# Fitting a minibinder to an arginine-rich face of ribosomal protein L30

How does a small helical protein grip a surface made mostly of loops and crowded with positive charge? Acidic side chains are natural partners for arginine, but charged groups must shed water to pair up, and the exchange pays only when the geometry is good. This site also exposes an isoleucine, a histidine and stretches of backbone, each with its own chemical needs.

The target is 50S ribosomal protein L30 from Gemmatimonadota, and the binder has 90 residues. All structures and binding effects here come from computation, not measurement.

Target sequence: MAKKKAPEPQKIAIKQIRSGIGRPTKHRRTLEALGIKRHQQTVIHNDTPAIRGMINQISHLVEVSEVEE

Starting binder: GMTARELINELFDLIREYYGEEAADDHEDYKEDLLERADSITVDDGEDIYDEFASVISDWAKEKGIDDPAKLAELKRRLRELVDRFVAEN

Modelled complex:
Amino acid sequence: MAKKKAPEPQKIAIKQIRSGIGRPTKHRRTLEALGIKRHQQTVIHNDTPAIRGMINQISHLVEVSEVEE
Amino acid sequence: GMTARELINELFDLIREYYGEEAADDHEDYKEDLLERADSITVDDGEDIYDEFASVISDWAKEKGIDDPAKLAELKRRLRELVDRFVAEN
Repeated sequence: MAKKKAPEPQKIAIKQIRSGIGRPTKHRRTLEALGIKRHQQTVIHNDTPAIRGMINQISHLVEVSEVEE
Repeated sequence: GMTARELINELFDLIREYYGEEAADDHEDYKEDLLERADSITVDDGEDIYDEFASVISDWAKEKGIDDPAKLAELKRRLRELVDRFVAEN
């Protein structure tokens, strides 16, 4: 069992709040890359520049919040 | 034939019929989001519409602790019938 030595990186919750139906295929692909497979699904990710870059592509479709411990 | 707007309205009417006003209220933003884009919705979206509605209401019912598999299965069958009608009429 791995020993926990430091706090985990800040995590963010990304929830799809608008449907991908009737929208460009690129938006659906970005949602899938984040692990979001359906409307209203929430996924958890580390808050990293790569994740933020993907969020920016679909900022109009998702809601981002901090994950509380 | 059946328009996308009519399809959207009927799908949400079914959710209200099976799960009541709480379900309708909890999904009002979803309904308005789809109505805003109704002109961009075509028969090519039919399977995505069915899959999305089926999973959205399944997840909502699970979150509310509503464990009625027969009711959910019946609702999904009627969702399929509506989507199939939309596709057939356009």

The binder initially engages mainly through helices 2 and 3. Its Asp33, Asp48 and Asp59 form salt bridges with target Arg23, Arg28 and Arg38, respectively. Binder Ile41 and Ile49 lie against target Ile21, while binder Tyr30 and Val56 meet target His39. Each variant is built from the best design so far, the incumbent, and compared with it.

## Around the target loop from Arg18 to Arg23

What happens with E36Q, R37Q and S40N in helix 2, together with D59Q in helix 3?

Result: Predicted binding is stronger, and this variant becomes the incumbent. Binder Arg37 hydrogen-bonds to the backbone of target Ser19 and Ile21, but holds a positive charge near target Arg23. Gln37 gives up those bonds and rests against Arg23 without the repulsion. Binder Asn40 makes fuller contact with target Gly22, and binder Asp48 now meets target Ile21. Meanwhile, position 36 loses a glancing contact with target Arg18, and position 59 loses its salt bridge. Charge relief is a plausible cause, though no single replacement can take the credit.

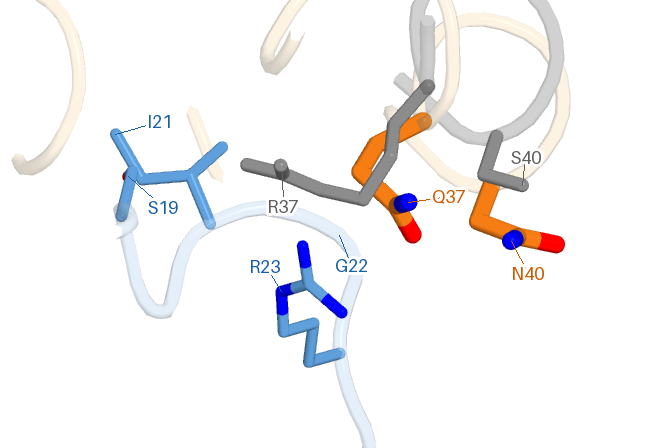
R37Q and S40N beside target Ser19, Ile21, Gly22 and Arg23, with old side chains gray, new ones orange and target residues blue. These views use one predicted model apiece and draw its polar contacts as dashes; a bond that most other predictions lack is treated as absent in the text.

What does E52V do in helix 3?

Result: The variant is far inferior by the score. Binder Glu52 hydrogen-bonds to target Ser19 and lies against target Ile21 and His39. With valine, the binder cannot be placed reliably. A short, branched hydrocarbon probably lacks both the reach and the polar tip needed here.

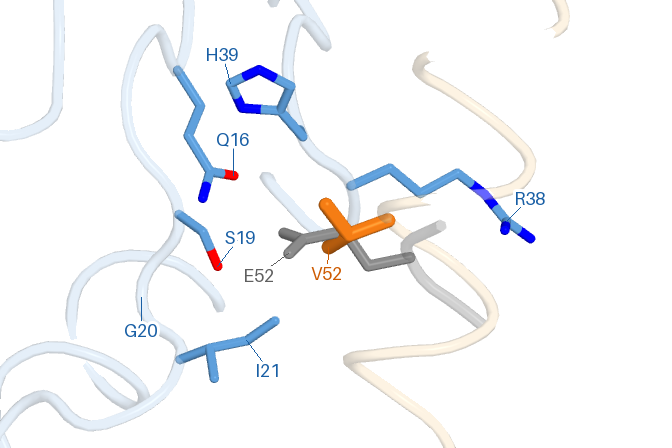
E52V among target Gln16, Ser19, Ile21, Arg38 and His39.

How does D33L in helix 2 fare alongside I41V in the following loop?

Result: Predicted binding is much weaker. In the incumbent, binder Asp33 forms salt bridges with target Arg18 and Arg23, and binder Ile41 touches target Ile21. The variant has no dependable binding geometry. Leucine removes the charge and valine trims the hydrophobic contact, so either could be responsible.

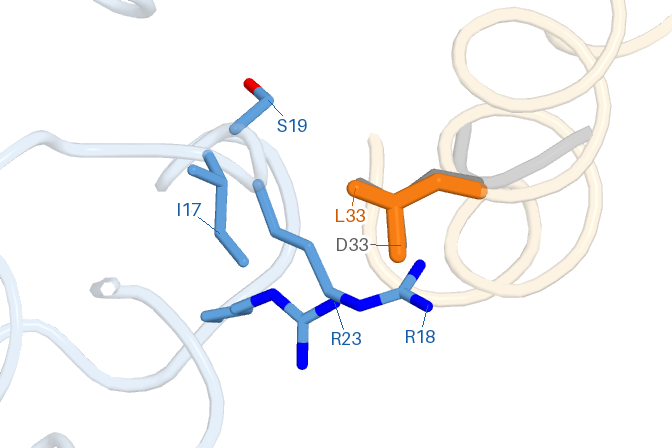
D33L near target Arg18, Ser19 and Arg23, with the variant laid onto the earlier design's pose.

And if the same positions receive D33E and I41M?

Result: This pair is also far inferior by the score. Position 33 stays acidic and position 41 stays hydrophobic, yet no convincing complex emerges. Side-chain length and shape apparently matter at one or both.

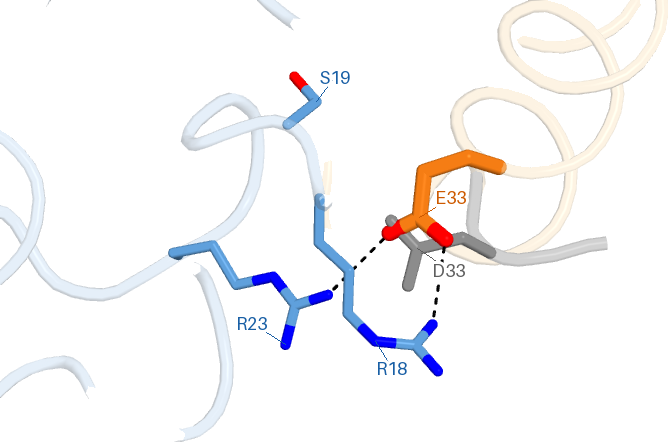
D33E beside target Arg18, Ser19 and Arg23.

What about D33E alone?

Result: Predicted binding is weaker. Binder Glu33 keeps the salt bridge to target Arg23 and gains a hydrogen bond to the backbone of target Ser19, but touches target Arg18 without pairing with its charge. Binder Asp48 also leaves target Ile21. The extra methylene may shift the fit unfavorably. Since this loss is smaller than the previous one, I41M probably adds harm of its own in that pair.

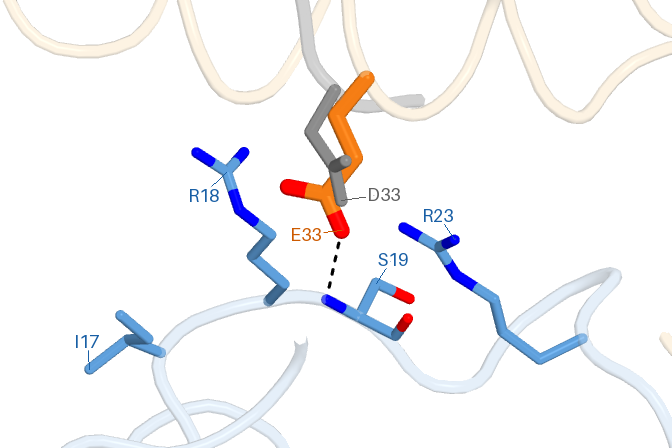
D33E with target Ile17, Arg18, Ser19 and Arg23.

## Helix 3 and its surroundings

Does S55T in helix 3 make a difference?

Result: Predicted binding is essentially unchanged, and the incumbent stays. Binder Ser55 only grazes target Arg38, whereas threonine, with its added methyl group, settles against it. A fuller contact does not necessarily bring a benefit.

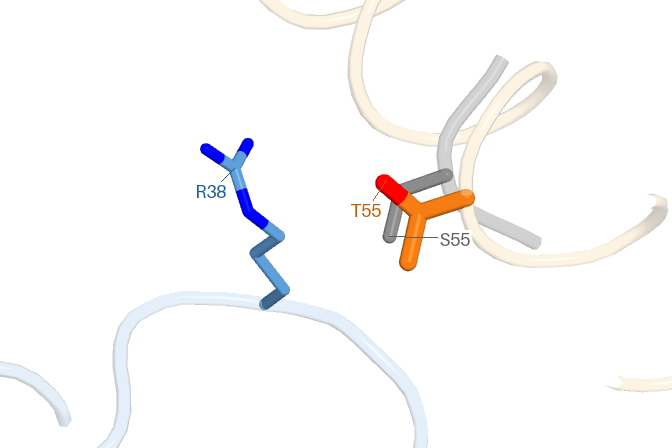
S55T next to target Arg38.

What comes of combining Y30S and L34R in helix 2 with D48F and V56T in helix 3?

Result: By the score, the combination is far inferior. In the incumbent, binder Tyr30 meets target His39, binder Leu34 and Asp48 meet target Ile21, and binder Val56 meets target Gln40. Asp48 also pairs with target Arg28. The variant's placement is too uncertain to show new contacts. Losing an aromatic ring and adding arginine near a positive surface are both plausible costs, but the replacements cannot be judged separately.

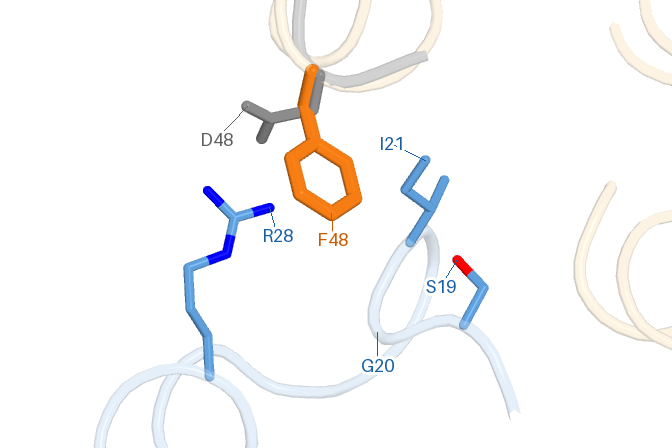
D48F near target Ile21 and Arg28, with the variant laid onto the earlier design's pose.

How do the helix 3 neighbors S55A and V56T perform together?

Result: The variant is superior by the score, and both replacements carry forward. Where binder Val56 touches target Gln40, Thr56 lies against target His39 and hydrogen-bonds to its backbone. Threonine is about the size of valine but has a hydroxyl, which plausibly suits an exposed loop backbone. Binder Ala55 merely brushes target Lys37 and Arg38.

Other contacts adjust too. Binder Glu52 gains a hydrogen bond to target Gln16 and shifts its packing from target His39 to Arg38, which binder Gln59 now also touches. Binder Asp33 loses its salt bridge to target Arg18, and binder Asp48 leaves target Ile21. The gain may reflect this whole rearrangement.

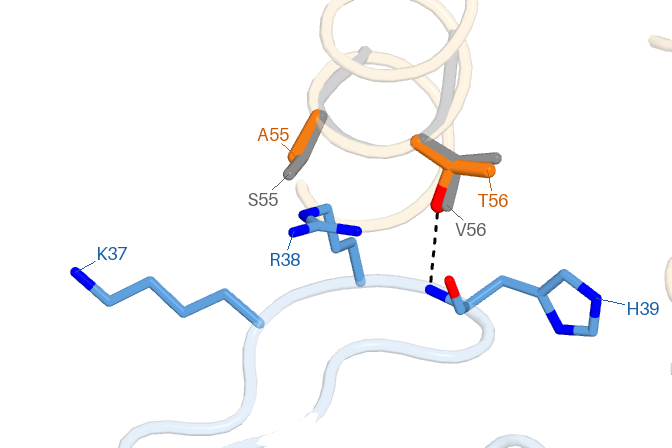
V56T and S55A by target Lys37, Arg38 and His39, with the old binder laid onto the new pose.

## Helix 2 opposite target Gly22 and Arg23

What is the effect of Q37V and N40Y, near the end of helix 2?

Result: Predicted binding is far weaker. Binder Gln37 rests against target Arg23, while Val37 only skims that residue and target Ile21. Binder Tyr40 contacts target Gly22 as asparagine does, and binder Asp33 regains its salt bridge to target Arg18. Poorer packing at 37 or awkward bulk at 40 could contribute, though the contacts hardly explain so large a drop.

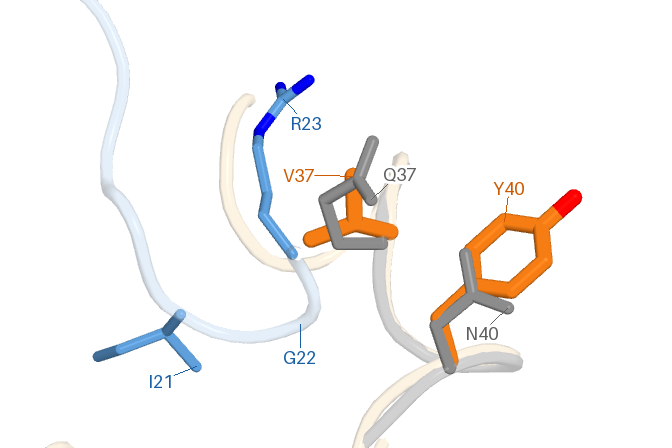
Q37V and N40Y opposite target Ile21, Gly22 and Arg23.

How does an acid fare there, with Q37D?

Result: It is inferior by the score. Binder Asp37 replaces glutamine's packing with salt bridges to target Arg18 and Arg23, and binder Gln36 gains a hydrogen bond to Arg18. However, binder Asp33 switches its salt bridge from Arg23 to Arg18. The acids, a helical turn apart, may repel each other and compete for the same arginines.

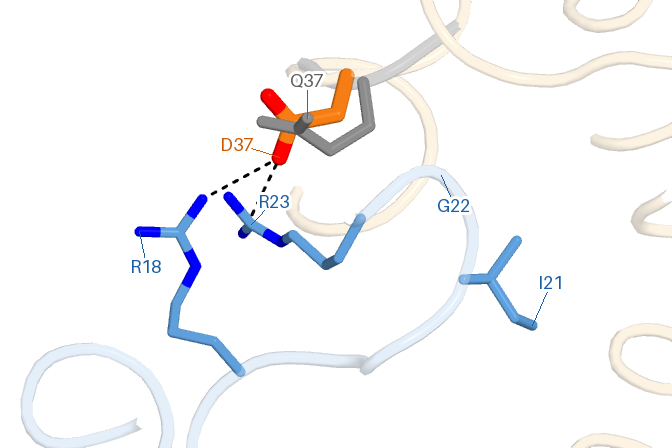
Q37D with target Arg18, Ile21, Gly22 and Arg23.

## Around target Arg38, His39 and Gln40

What happens when T56Y puts an aromatic ring on helix 3?

Result: Predicted binding becomes much weaker. Binder Tyr56 contacts target His39 and Gln40 but lacks threonine's backbone hydrogen bond. Binder Glu52 also loses its hold on target Gln16 and Arg38. The ring probably prevents the close approach that a small side chain allows.

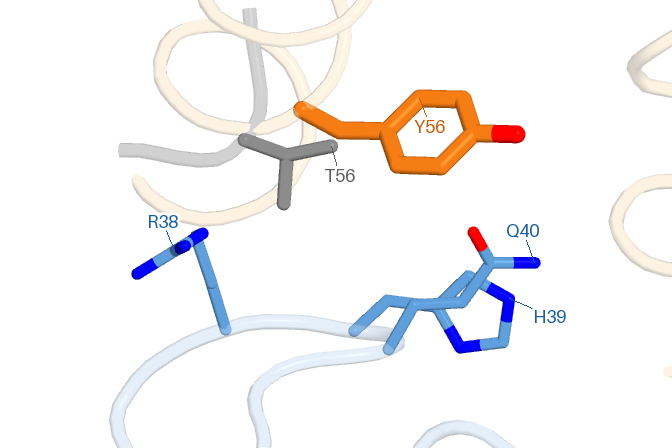
T56Y beside target Arg38, His39 and Gln40.

What about Y30F in helix 2, with A55S restoring serine in helix 3?

Result: The variant is about level by the score, so neither replacement is kept. Binder Phe30 sits against target His39 as tyrosine does, suggesting that the hydroxyl is dispensable. Binder Ser55 touches target Arg38 more fully than alanine. This hints that Thr56 matters more than Ala55 in their joint gain, although Y30F keeps it from being a clean test.

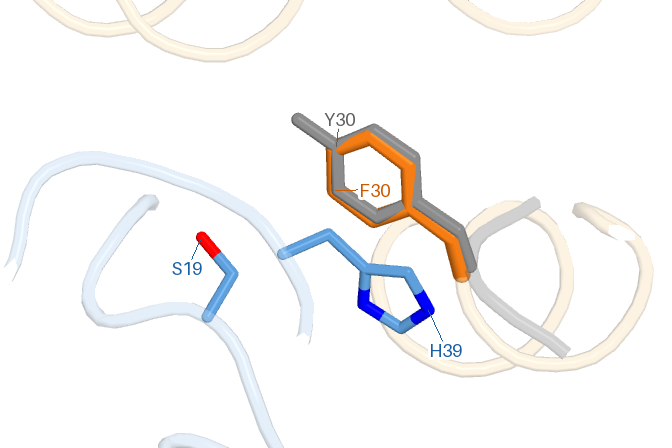
Y30F near target Ser19 and His39.

How does helix 3 respond to E52T?

Result: Predicted binding is far weaker. Binder Glu52 now hydrogen-bonds to target Gln16 and Ser19 and lies against target Ile21 and Arg38. Threonine, like valine, leaves no trustworthy bound arrangement. Polarity alone seems insufficient, which points to glutamate's length, its carboxylate or both.

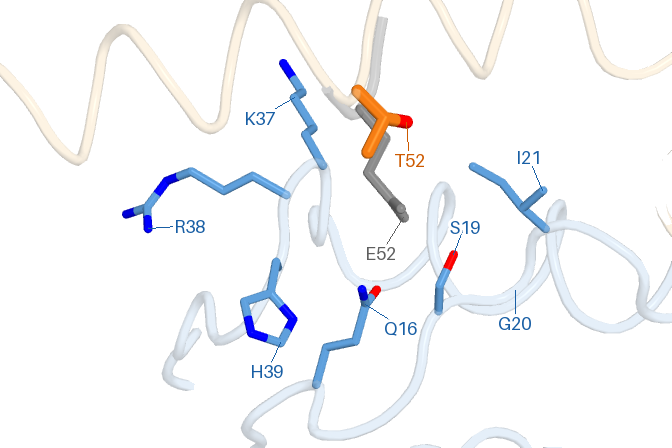
E52T among target Gln16, Ser19, Ile21 and Arg38, with the variant laid onto the earlier design's pose.

What does D29L change in helix 2?

Result: The variant is inferior by the score. Binder Asp29 hydrogen-bonds to target His39 and Gln40, whereas Leu29 finds no lasting partner. Leucine's side chain cannot accept those bonds, which likely accounts for the loss.

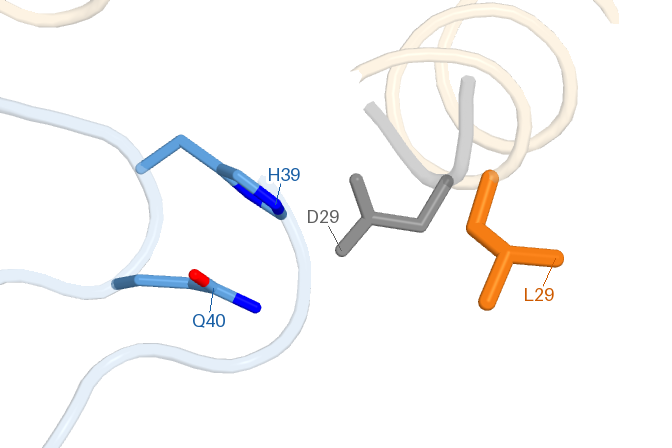
D29L by target His39 and Gln40.

## Along helix 3

What follows from D48A, early in helix 3?

Result: Predicted binding is stronger, making this variant the incumbent. Binder Asp48 has a salt bridge to target Arg28, but also lies near the negative charge of target Glu32. Ala48 simply rests against Arg28. Removing the repulsion, along with the cost of partly dehydrating an acid, apparently outweighs losing the salt bridge.

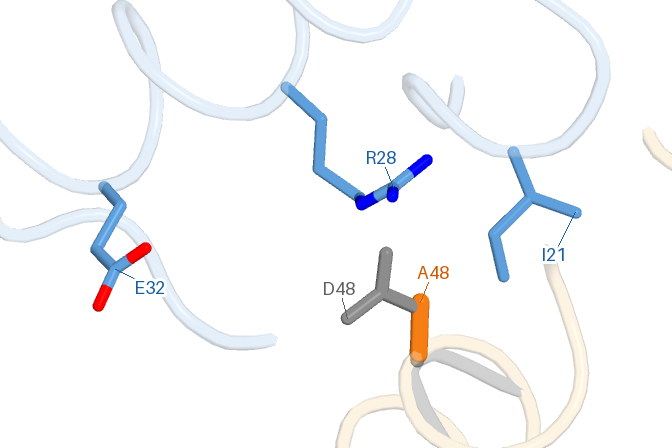
D48A with target Ile21, Arg28 and Glu32.

And I57A, farther along the same helix?

Result: This replacement is far inferior by the score. Neither Ile57 nor Ala57 makes persistent contact with the target, yet the contacts of helix 2 change. Binder Asp29 loses its hydrogen bonds to target His39 and Gln40. Binder Asp33 loses its bond to the backbone of target Ser19, while gaining a salt bridge to target Arg18. Ile57 may therefore support the internal packing that aligns the helices.

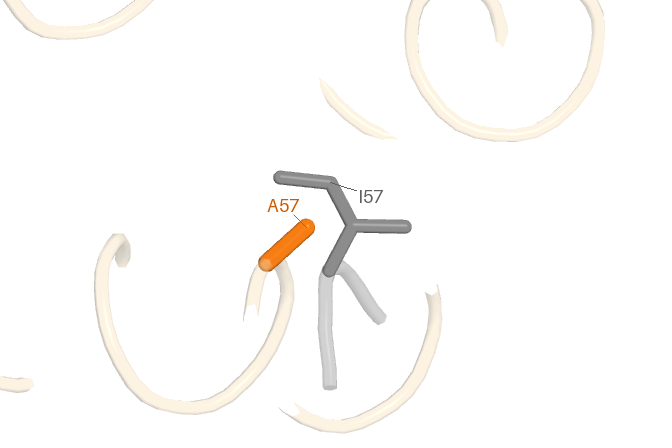
I57A in the binder, with no target residue close enough to be drawn.

## The interface as a whole

The best design is the D48A variant, which also carries E36Q, R37Q, S40N, S55A, V56T and D59Q. Its predicted binding is far stronger than the starting binder's, and its interface is modelled with confidence.

Final binder: GMTARELINELFDLIREYYGEEAADDHEDYKEDLLQQADNITVDDGEAIYDEFAATISQWAKEKGIDDPAKLAELKRRLRELVDRFVAEN

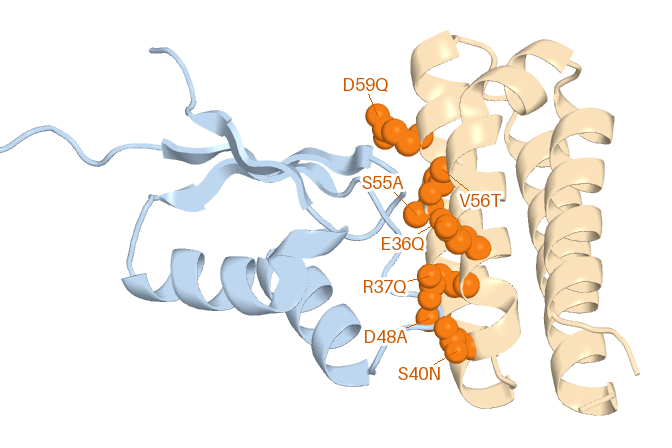
The final complex, with the target pale blue, the binder pale orange and side chains that differ from the start as orange spheres.

The predictions favor acids at particular binder positions: a long Glu52 reaching target Gln16 and Ser19, a short Asp33 by target Arg18 and Arg23, and Asp29 by target His39 and Gln40. Elsewhere, neutral residues do better despite the target's positive charge, with glutamine favored over aspartate at 37 and alanine over aspartate at 48.

The favored design also surrounds target Ile21 with binder Leu34, Ile41 and Ile49. It offers target His39 an aromatic ring at position 30 and a small hydrogen-bonding threonine at 56, while position 55 appears to tolerate several small side chains.

The predictions argue against shortening binder Glu52, lengthening Asp33, making position 29 hydrophobic, putting a bulky ring at 56, or adding a salt bridge without checking for like charges nearby. They also favor keeping a large hydrophobic residue at 57, even though it has no steady contact with the target.